Mutating a minibinder against a bacterial riboflavin biosynthesis protein

The binder covers a surface of the target made of a helical stretch bearing tryptophan, methionine and arginine side chains, a neighbouring strand, and loops rich in histidine and charged residues. The target is a bacterial riboflavin biosynthesis protein, and the binder is a helical minibinder of 89 residues.

Target sequence: MQTGSDARSGSSGNAGLHLPVTVGKHPHLDGSVALTIGNFDGVHLGHRALVERCRSCVGSGGKVVALAFHPHAMVTLNPEHAPEQIEPFAVRRQRLLALGADEVIELTPTAELLSQSPQSFVDHLVDTYQPGVIVEGHDFHFGKRRAGTPTVLRELAGLRGVEVEIVRPVEVSLTDQSIVTASSTMTRWLLQRGRVRDAAFVLGRMHELVGQVVKGDQIGRSIGFRTANVGTESMLPRDGVYGAVVTLPDGARVGGAVNIGGRPTVQGTDRRAEVHLIDLDGAPLTLLGDLPEYGWPITVGLVGWVRDQVKFDSVEMLSGQLGRDVKRVAGMVGPLMKQATQGATG

Starting binder sequence: MDEELFKEFKELFGFVYDALDSDDIEESYQILKMILKELGLEITKEQFEKLKEAYDEFYGEYIDVFKNSEEMAKYFLDIILEILEEEEE

A model of the two together, with the target as the first chain:
Amino acid sequence: MQTGSDARSGSSGNAGLHLPVTVGKHPHLDGSVALTIGNFDGVHLGHRALVERCRSCVGSGGKVVALAFHPHAMVTLNPEHAPEQIEPFAVRRQRLLALGADEVIELTPTAELLSQSPQSFVDHLVDTYQPGVIVEGHDFHFGKRRAGTPTVLRELAGLRGVEVEIVRPVEVSLTDQSIVTASSTMTRWLLQRGRVRDAAFVLGRMHELVGQVVKGDQIGRSIGFRTANVGTESMLPRDGVYGAVVTLPDGARVGGAVNIGGRPTVQGTDRRAEVHLIDLDGAPLTLLGDLPEYGWPITVGLVGWVRDQVKFDSVEMLSGQLGRDVKRVAGMVGPLMKQATQGATG
Amino acid sequence: MDEELFKEFKELFGFVYDALDSDDIEESYQILKMILKELGLEITKEQFEKLKEAYDEFYGEYIDVFKNSEEMAKYFLDIILEILEEEEE
């Protein structure tokens, strides 16, 4: 079973600009293949460190290959306890490519794959990908009964002339000043508790609900805000009201007050995301160009917690509270939308 | 056993299991400590190591004993409470 990967501490930019250039720390690996294996769910700062170390090992002329398990191995082994994915696999793939991976290969964790001996697994990797180096976190385990450890990986890969680089965990400070390891499990927990700002520290970016606007209920339309009901496979955080930066299909960004809430169903609770669109001044957005009522792509970047859900006795009370929420959200997201506009061309 | 505690624990058991299944001991402890604190429970590193040992034994020996997630959640909550009670004597 594959667990989350670790990352090296303190990834810095341009460290080589002031020194005589020795291409990478591993001149004998320049131009070869670096392989890293994991779930990469969330593509958090630890995953970034793995991809960056791969590039450091093989240089600009080398190839960085990420082998990404999807779905999570627990879906095969014990589906009732499989963790919720942080984001759709297509988004995960795009993020890994943007970090500098040249190729992202999806591995389906079949029972056959999960039952391989450590030696069989390593031999398959080497035969298939011919890597010069394999880059992993210190917590990487593989093979049947997780018998494959980083030490075993180094031994088995070494017999095949393949180097192994073990990357140290990336630690981040949260808003309560605690220091935690960046991981997919920590991200899921923080989101479950509504701590989207802390999740962003672990991820190195806002957690995003990626999906499409779907047909919603009537009530939101009666209160004067353009409402987008978001159909998404992204993990929804704890129920409540959040401030958000919303990206529209043309790349334009607006503010959003996001309500995450559940409805009882026959099977339990059906959780939903409803976004009330706002401009930088906190006024409702009622015009979105030629966009239809629903059926268009939307990305909702969660910035911070606003409040718990409250049940209201009337539409008037709901509308009043939403007006107050929108003003708070405008103050929360205004600076971020200006920064995002300056940096987010493409 | 508090029925309300079990109800809350069951809702969080997926995260407990996810944390215990991690091979990074420090990460597992950090996350589990956070989860249990939400339930009003405090766990030391030493107590966590006992729990992790029980999880490793469960995974290797007993994974097919339980028919459903509720039975598994109850099993682990009982172990946690037993470990925590050892320190109060």

All structures and binding changes described here are computed predictions, not measurements. Each round mutates the best design so far, called the reference, and is judged against it. Mutations always refer to the binder.

Round 1 combines F13Y and Y55L. F13, in the first helix, rests against target H81, while Y55, in the third, only grazes target R146. In simulations of the complex, the variant is predicted to bind far less favorably than the reference. It has no reliable placement on the target, so neither new contacts nor the responsible mutation can be identified.

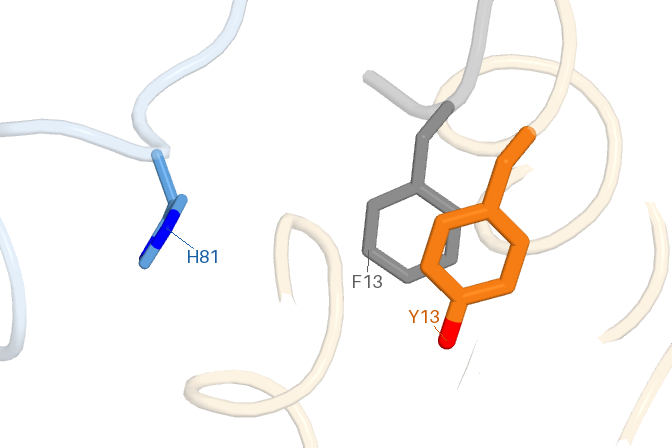
F13Y beside target H81, with the old side chain gray, the new one orange and target residues blue, as in the other close-ups. Here and below, any dashes link polar atoms that lie close in one sampled model; the text goes by what most predictions agree on, which may be fewer bonds.

Round 2 makes Q30R and E38L in the second helix. Q30 hydrogen-bonds to the backbone of target T181, and E38 lies against target W189 while forming a salt bridge with R193. The variant looks like a far worse binder in the prediction, which again yields no dependable complex. Removing an acid and adding a base may suit this arginine-bearing surface poorly, although the two effects cannot be separated.

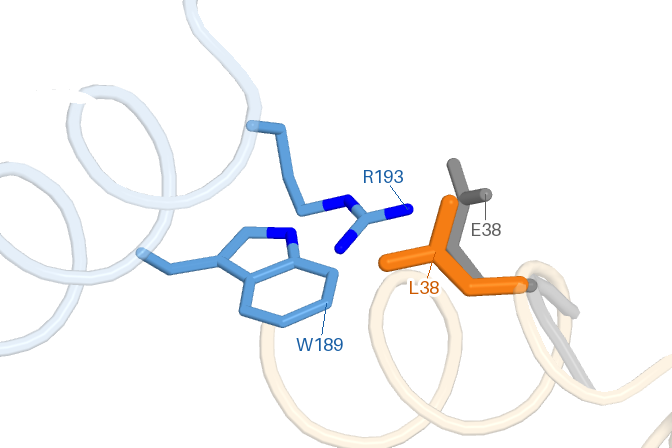
E38L, overlaid on the reference pose, with target W189 and R193.

Round 3 tests D23E in the loop between the first two helices, where D23 touches target H141 and pairs with target R146. The predicted binding call is a gain, and the variant becomes the reference. E23 keeps both interactions. In addition, binder Y59 now lies against target R146 and hydrogen-bonds to it, and the backbone of binder G60 bonds to target R145. The longer acid may let the third helix settle closer to this target loop.

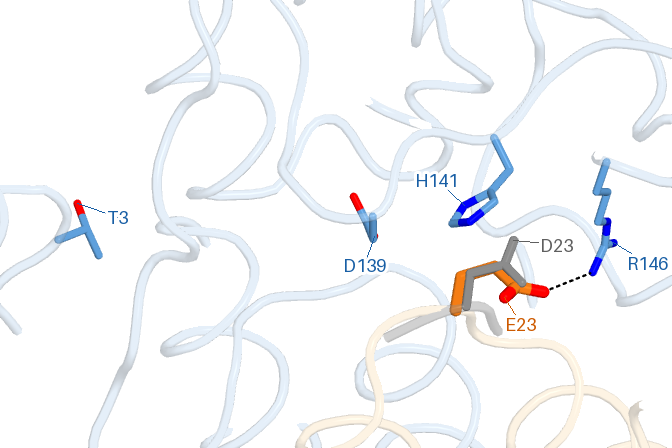
D23E with target T3, D139, H141 and R146.

Round 4 introduces D21F in the first helix. D21 holds target R146 through a salt bridge and a backbone hydrogen bond. The mutation is predicted to reduce binding. F21 retains the backbone bond and reaches target H72, M74, L77 and R146, but the salt bridge disappears, as does the hydrogen bond from binder Y59. The added nonpolar contact apparently does not repay the loss of an acid beside the arginine.

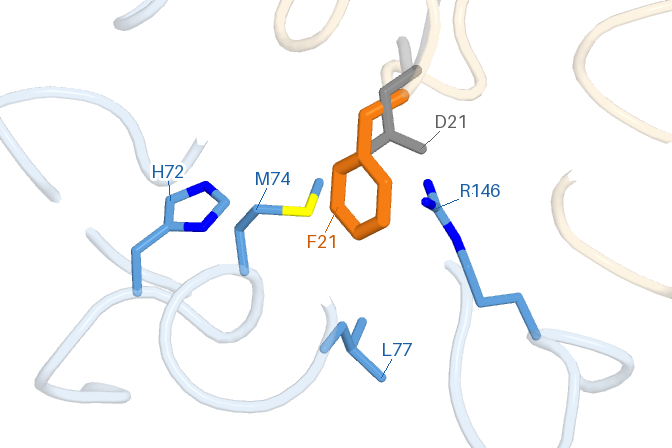
D21F with target H72, M74, L77 and R146.

Round 5 pairs D18E with I31V. D18, in the first helix, hydrogen-bonds to target T185 and forms a salt bridge with R188; I31, in the second, sits against target T185 and M186. The variant is predicted to bind more favorably than the reference and replaces it. E18 preserves the polar interactions and adds close contact with target P83 and R188, while V31 keeps the same partners. Binder Q30 gains contact with target V180, although the hydrogen bonds from binder Y59 and G60 lapse. A longer acid and a smaller hydrophobic residue may fit better around target T185, but neither can be credited alone.

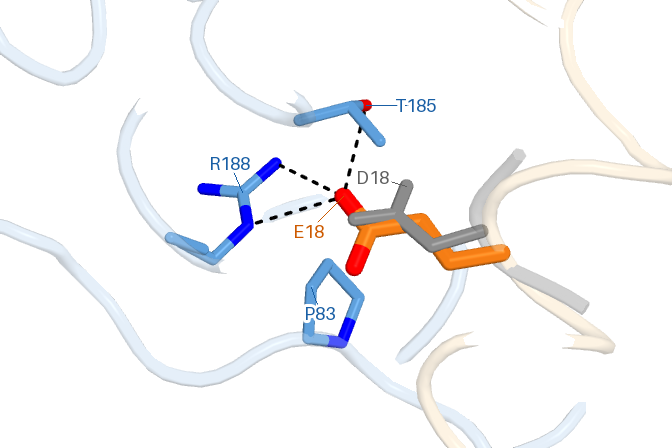
D18E with target P83, T185 and R188.

Round 6 makes L12Q in the first helix, where the leucine leans on target W189. The variant looks like a far worse binder when modelled. Q12 hydrogen-bonds to the tryptophan, binder Q30 gains a bond to target T181, and binder E27 loses contact with that threonine. The broad indole ring probably favors a nonpolar neighbour over an amide, which must shed water to approach it.

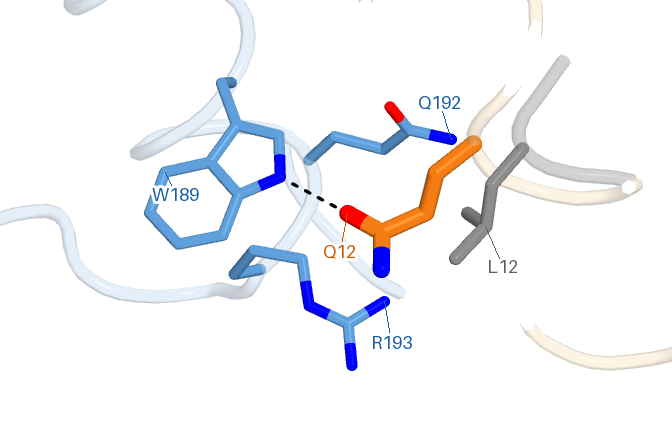
L12Q with target W189, Q192 and R193.

Round 7 combines E23F and E27T. E23 touches target H141 and R146 and pairs with the latter. E27, in the second helix, contacts target T181, S183 and T185 and hydrogen-bonds to the serine. The computed call is a gain, and both mutations enter the reference. F23 spreads across target D139, H141 and R146, while T27 stays against S183 and T185. Binder V31 reaches target W189, and binder Y59 recovers its bond to target R146. The position 23 salt bridge and several hydrogen bonds are lost, so better shape fit is a plausible explanation, as is less negative charge near target D139. The contribution of each mutation is unresolved.

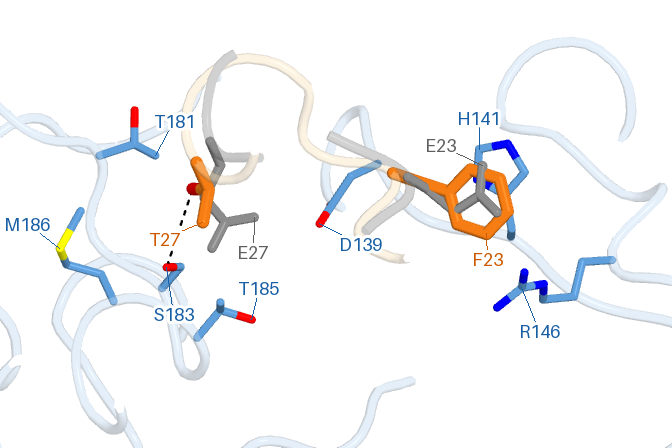
E23F and E27T with target D139, H141, R146, T181, S183, T185 and M186.

Round 8 tests D78K in the fourth helix, at a position with no persistent target contact. The mutation is predicted to leave binding essentially unchanged, and the reference stands. K78 also stays clear of the target, which probably explains why the charge reversal matters so little.

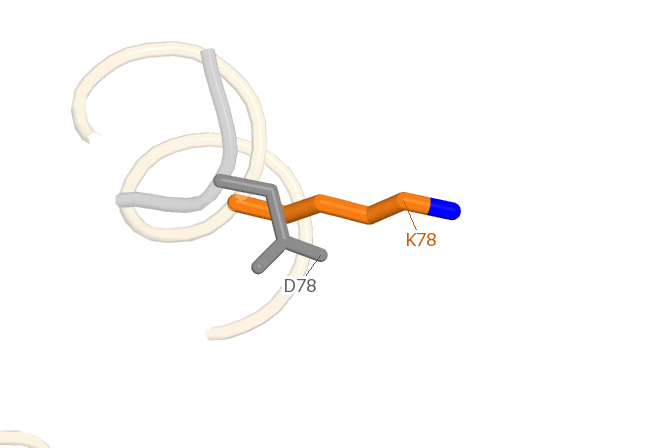
D78K, with no target residue near enough to be drawn.

Round 9 makes D24Y and E26D. The loop residue D24 lies against target D139 despite their like charges, and E26, in the second helix, brushes target T181. From the simulations, the variant is expected to bind far less favorably than the reference. Y24 still touches target D139, D26 has no lasting contact, and the binder shifts. Although a few contacts form elsewhere, binder T27 leaves target T185, V31 leaves target W189, and Y59 loses its hydrogen bond. The bulky tyrosine may displace the binder, outweighing any relief of repulsion, though E26D could also contribute.

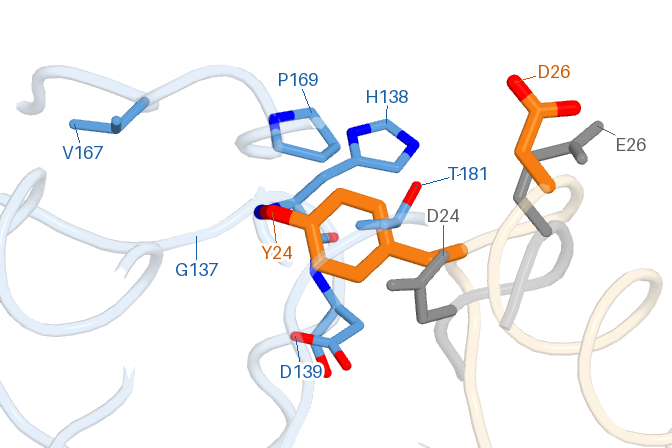
D24Y and E26D with target G137, H138, D139, V167, P169 and T181.

Round 10 joins D21F to E42S. D21 forms its salt bridge with target R146, whereas the loop residue E42 has no regular partner on the target. The modelled variant looks like a worse binder than the reference. S42 remains out of contact, and F21 again meets target H72, M74, L77 and R146. The salt bridge and the binder Y59 hydrogen bond are lost as in round 4, suggesting the same cause.

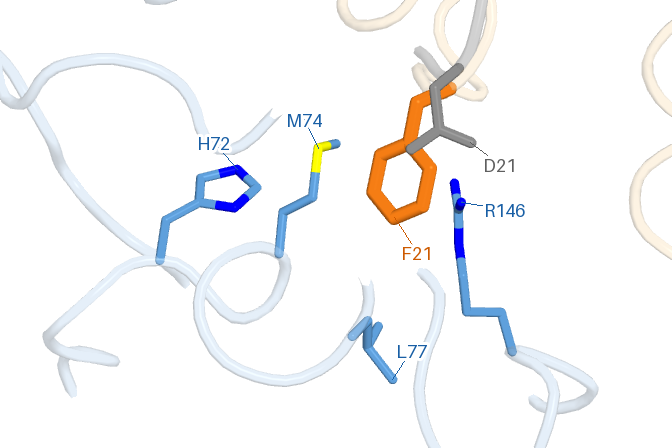
D21F with target H72, M74, L77 and R146.

Round 11 combines Y17T and F23M. Y17, in the first helix, rests on target H81, and F23 covers target D139, H141 and R146. The predicted call is a loss. T17 scarcely reaches the histidine, while M23 keeps the partners of the phenylalanine. Binder D21 exchanges its salt bridge for a backbone bond, and binder Y59 leaves target R146. Either aromatic ring may matter, since flat rings pair well with histidine and arginine.

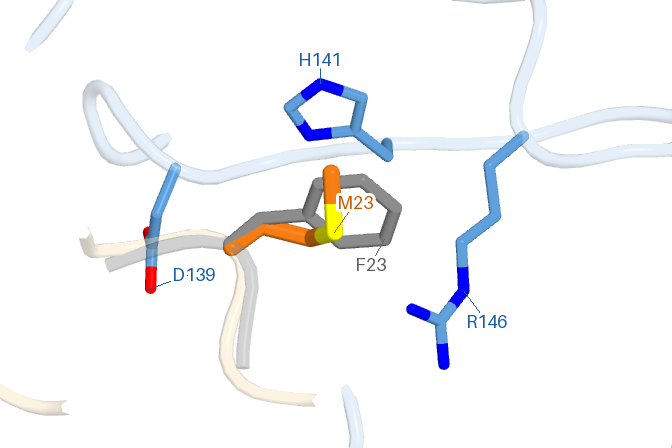
F23M with target D139, H141 and R146.

Round 12 makes F23E and Q30N. F23 lies across target D139, H141 and R146, and Q30 touches target V180 while bonding to the T181 backbone. The pair is predicted to reduce binding. E23 keeps these neighbours and restores a salt bridge with target R146; N30 retains V180 but loses the hydrogen bond. Asparagine may be too short to reach the strand, and glutamate may fit less well than phenylalanine, but the round does not distinguish these explanations.

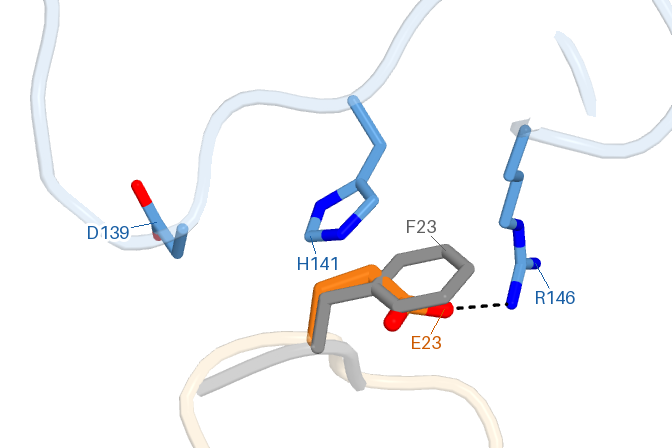
F23E with target D139, H141 and R146.

Round 13 applies L12Q to the present reference, in which L12 still contacts target W189. The variant is predicted to bind far less favorably. Q12 again hydrogen-bonds to the tryptophan, while binder V31 loses that residue and binder T27 loses target S183 and T185. The leucine thus appears to help seat the second helix as well as cover the indole.

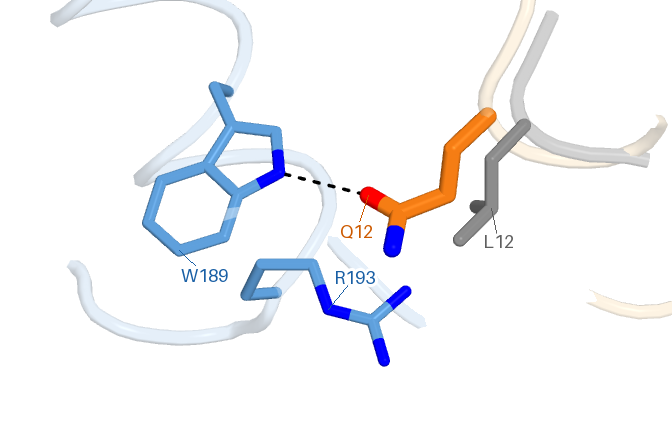
L12Q with target W189 and R193.

Round 14 brings together D21F and Q30N, changing the residues that pair with target R146 and bond to the target T181 backbone. The variant looks like a far worse binder in the prediction, and no trustworthy arrangement emerges. Each mutation has previously removed a polar link, and losing both may leave the binder poorly anchored.

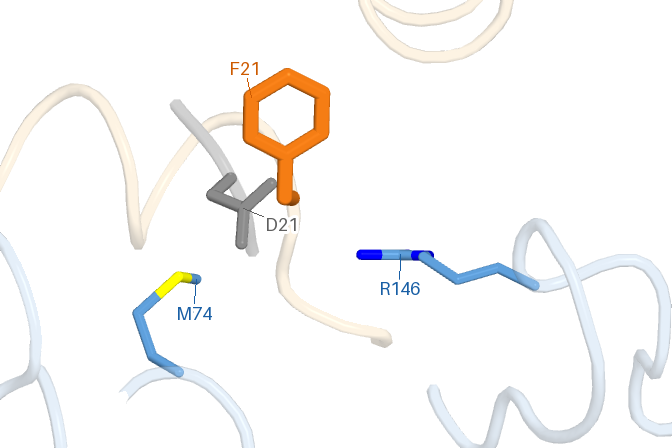
D21F with target M74 and R146.

Round 15 tests S22M, at a loop position without sustained target contact. The computed binding call is a large loss. M22 reaches target T185, but binder T27 loses both that residue and S183, and binder F23 loses target D139. The larger side chain seems to intrude on space that its neighbours use to better effect.

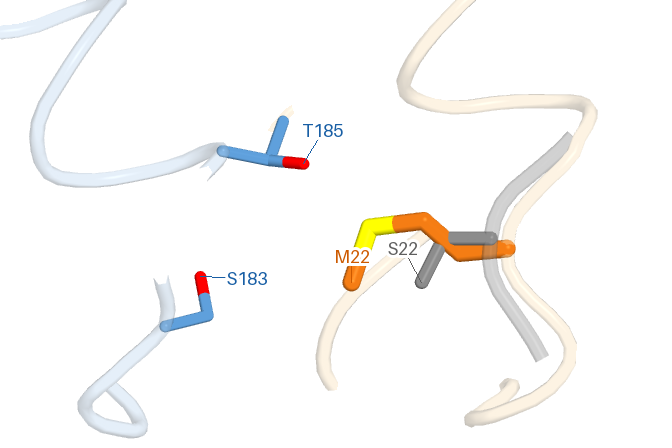
S22M with target S183 and T185.

Round 16 combines L12Q and S22M, replacing the leucine on target W189 and the serine that makes no steady contact. The pair is predicted to reduce binding greatly. Q12 bonds to the tryptophan and M22 touches target T185, while binder F23 and T27 lose the same contacts as in round 15. New interactions with target T181 evidently do not compensate.

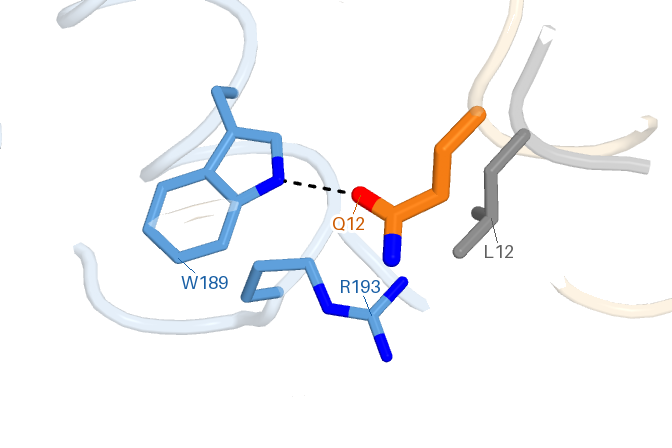
L12Q with target W189 and R193.

Round 17 makes F13Y and I35M. F13 contacts target H81, and I35, in the second helix, contacts target W189. In simulations, the variant is predicted to bind less favorably than the reference. Both new residues keep these partners, and binder D21 adds a backbone bond to target R146, so the contacts do not explain the decline.

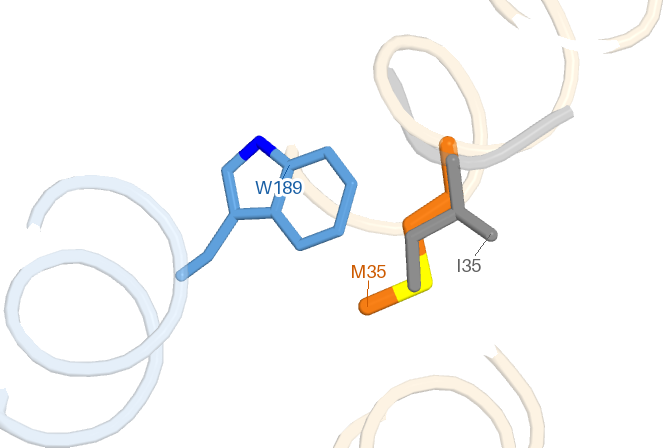
I35M with target W189.

The best design overall is that of round 7, which differs from the start by D18E, D23F (by way of glutamate), E27T and I31V. It is predicted to bind far better than the starting design, with a confidently modelled interface.

Final binder sequence: MDEELFKEFKELFGFVYEALDSFDIETSYQVLKMILKELGLEITKEQFEKLKEAYDEFYGEYIDVFKNSEEMAKYFLDIILEILEEEEE

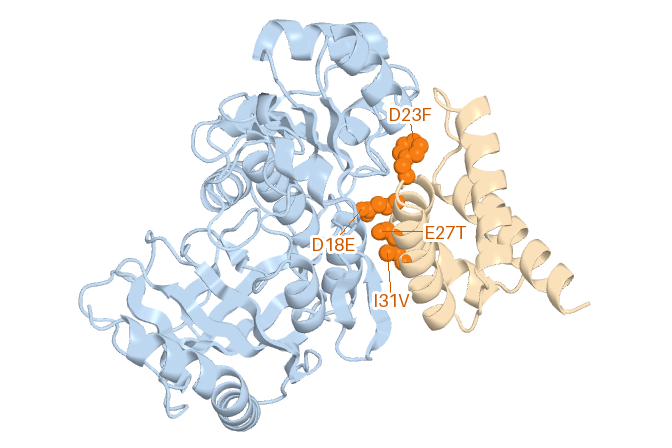
The final complex, with the target pale blue, the binder pale orange and side chains that differ from the start as orange spheres.

The predictions favor a binder that surrounds target W189 with nonpolar side chains, supplied by L12, F15, V31, M34 and I35, with the clearest evidence for leucine at position 12. Around this patch they favor acids facing the target's arginines: E18 at R188, D21 at R146 and, less directly tested, E38 at R193. The preferred design also places F13, Y17 and M72 against target H81, F23 and Y59 against target R146, a compact T27 against target S183 and T185, and Q30 within reach of the target T181 backbone. Support for most of these choices comes from paired mutations or modelled contacts alone. The changes to avoid, on this computed evidence, are glutamine at binder position 12, an aromatic ring in place of the acid at 21, and added bulk at 22 and possibly 24, even where such changes create new contacts.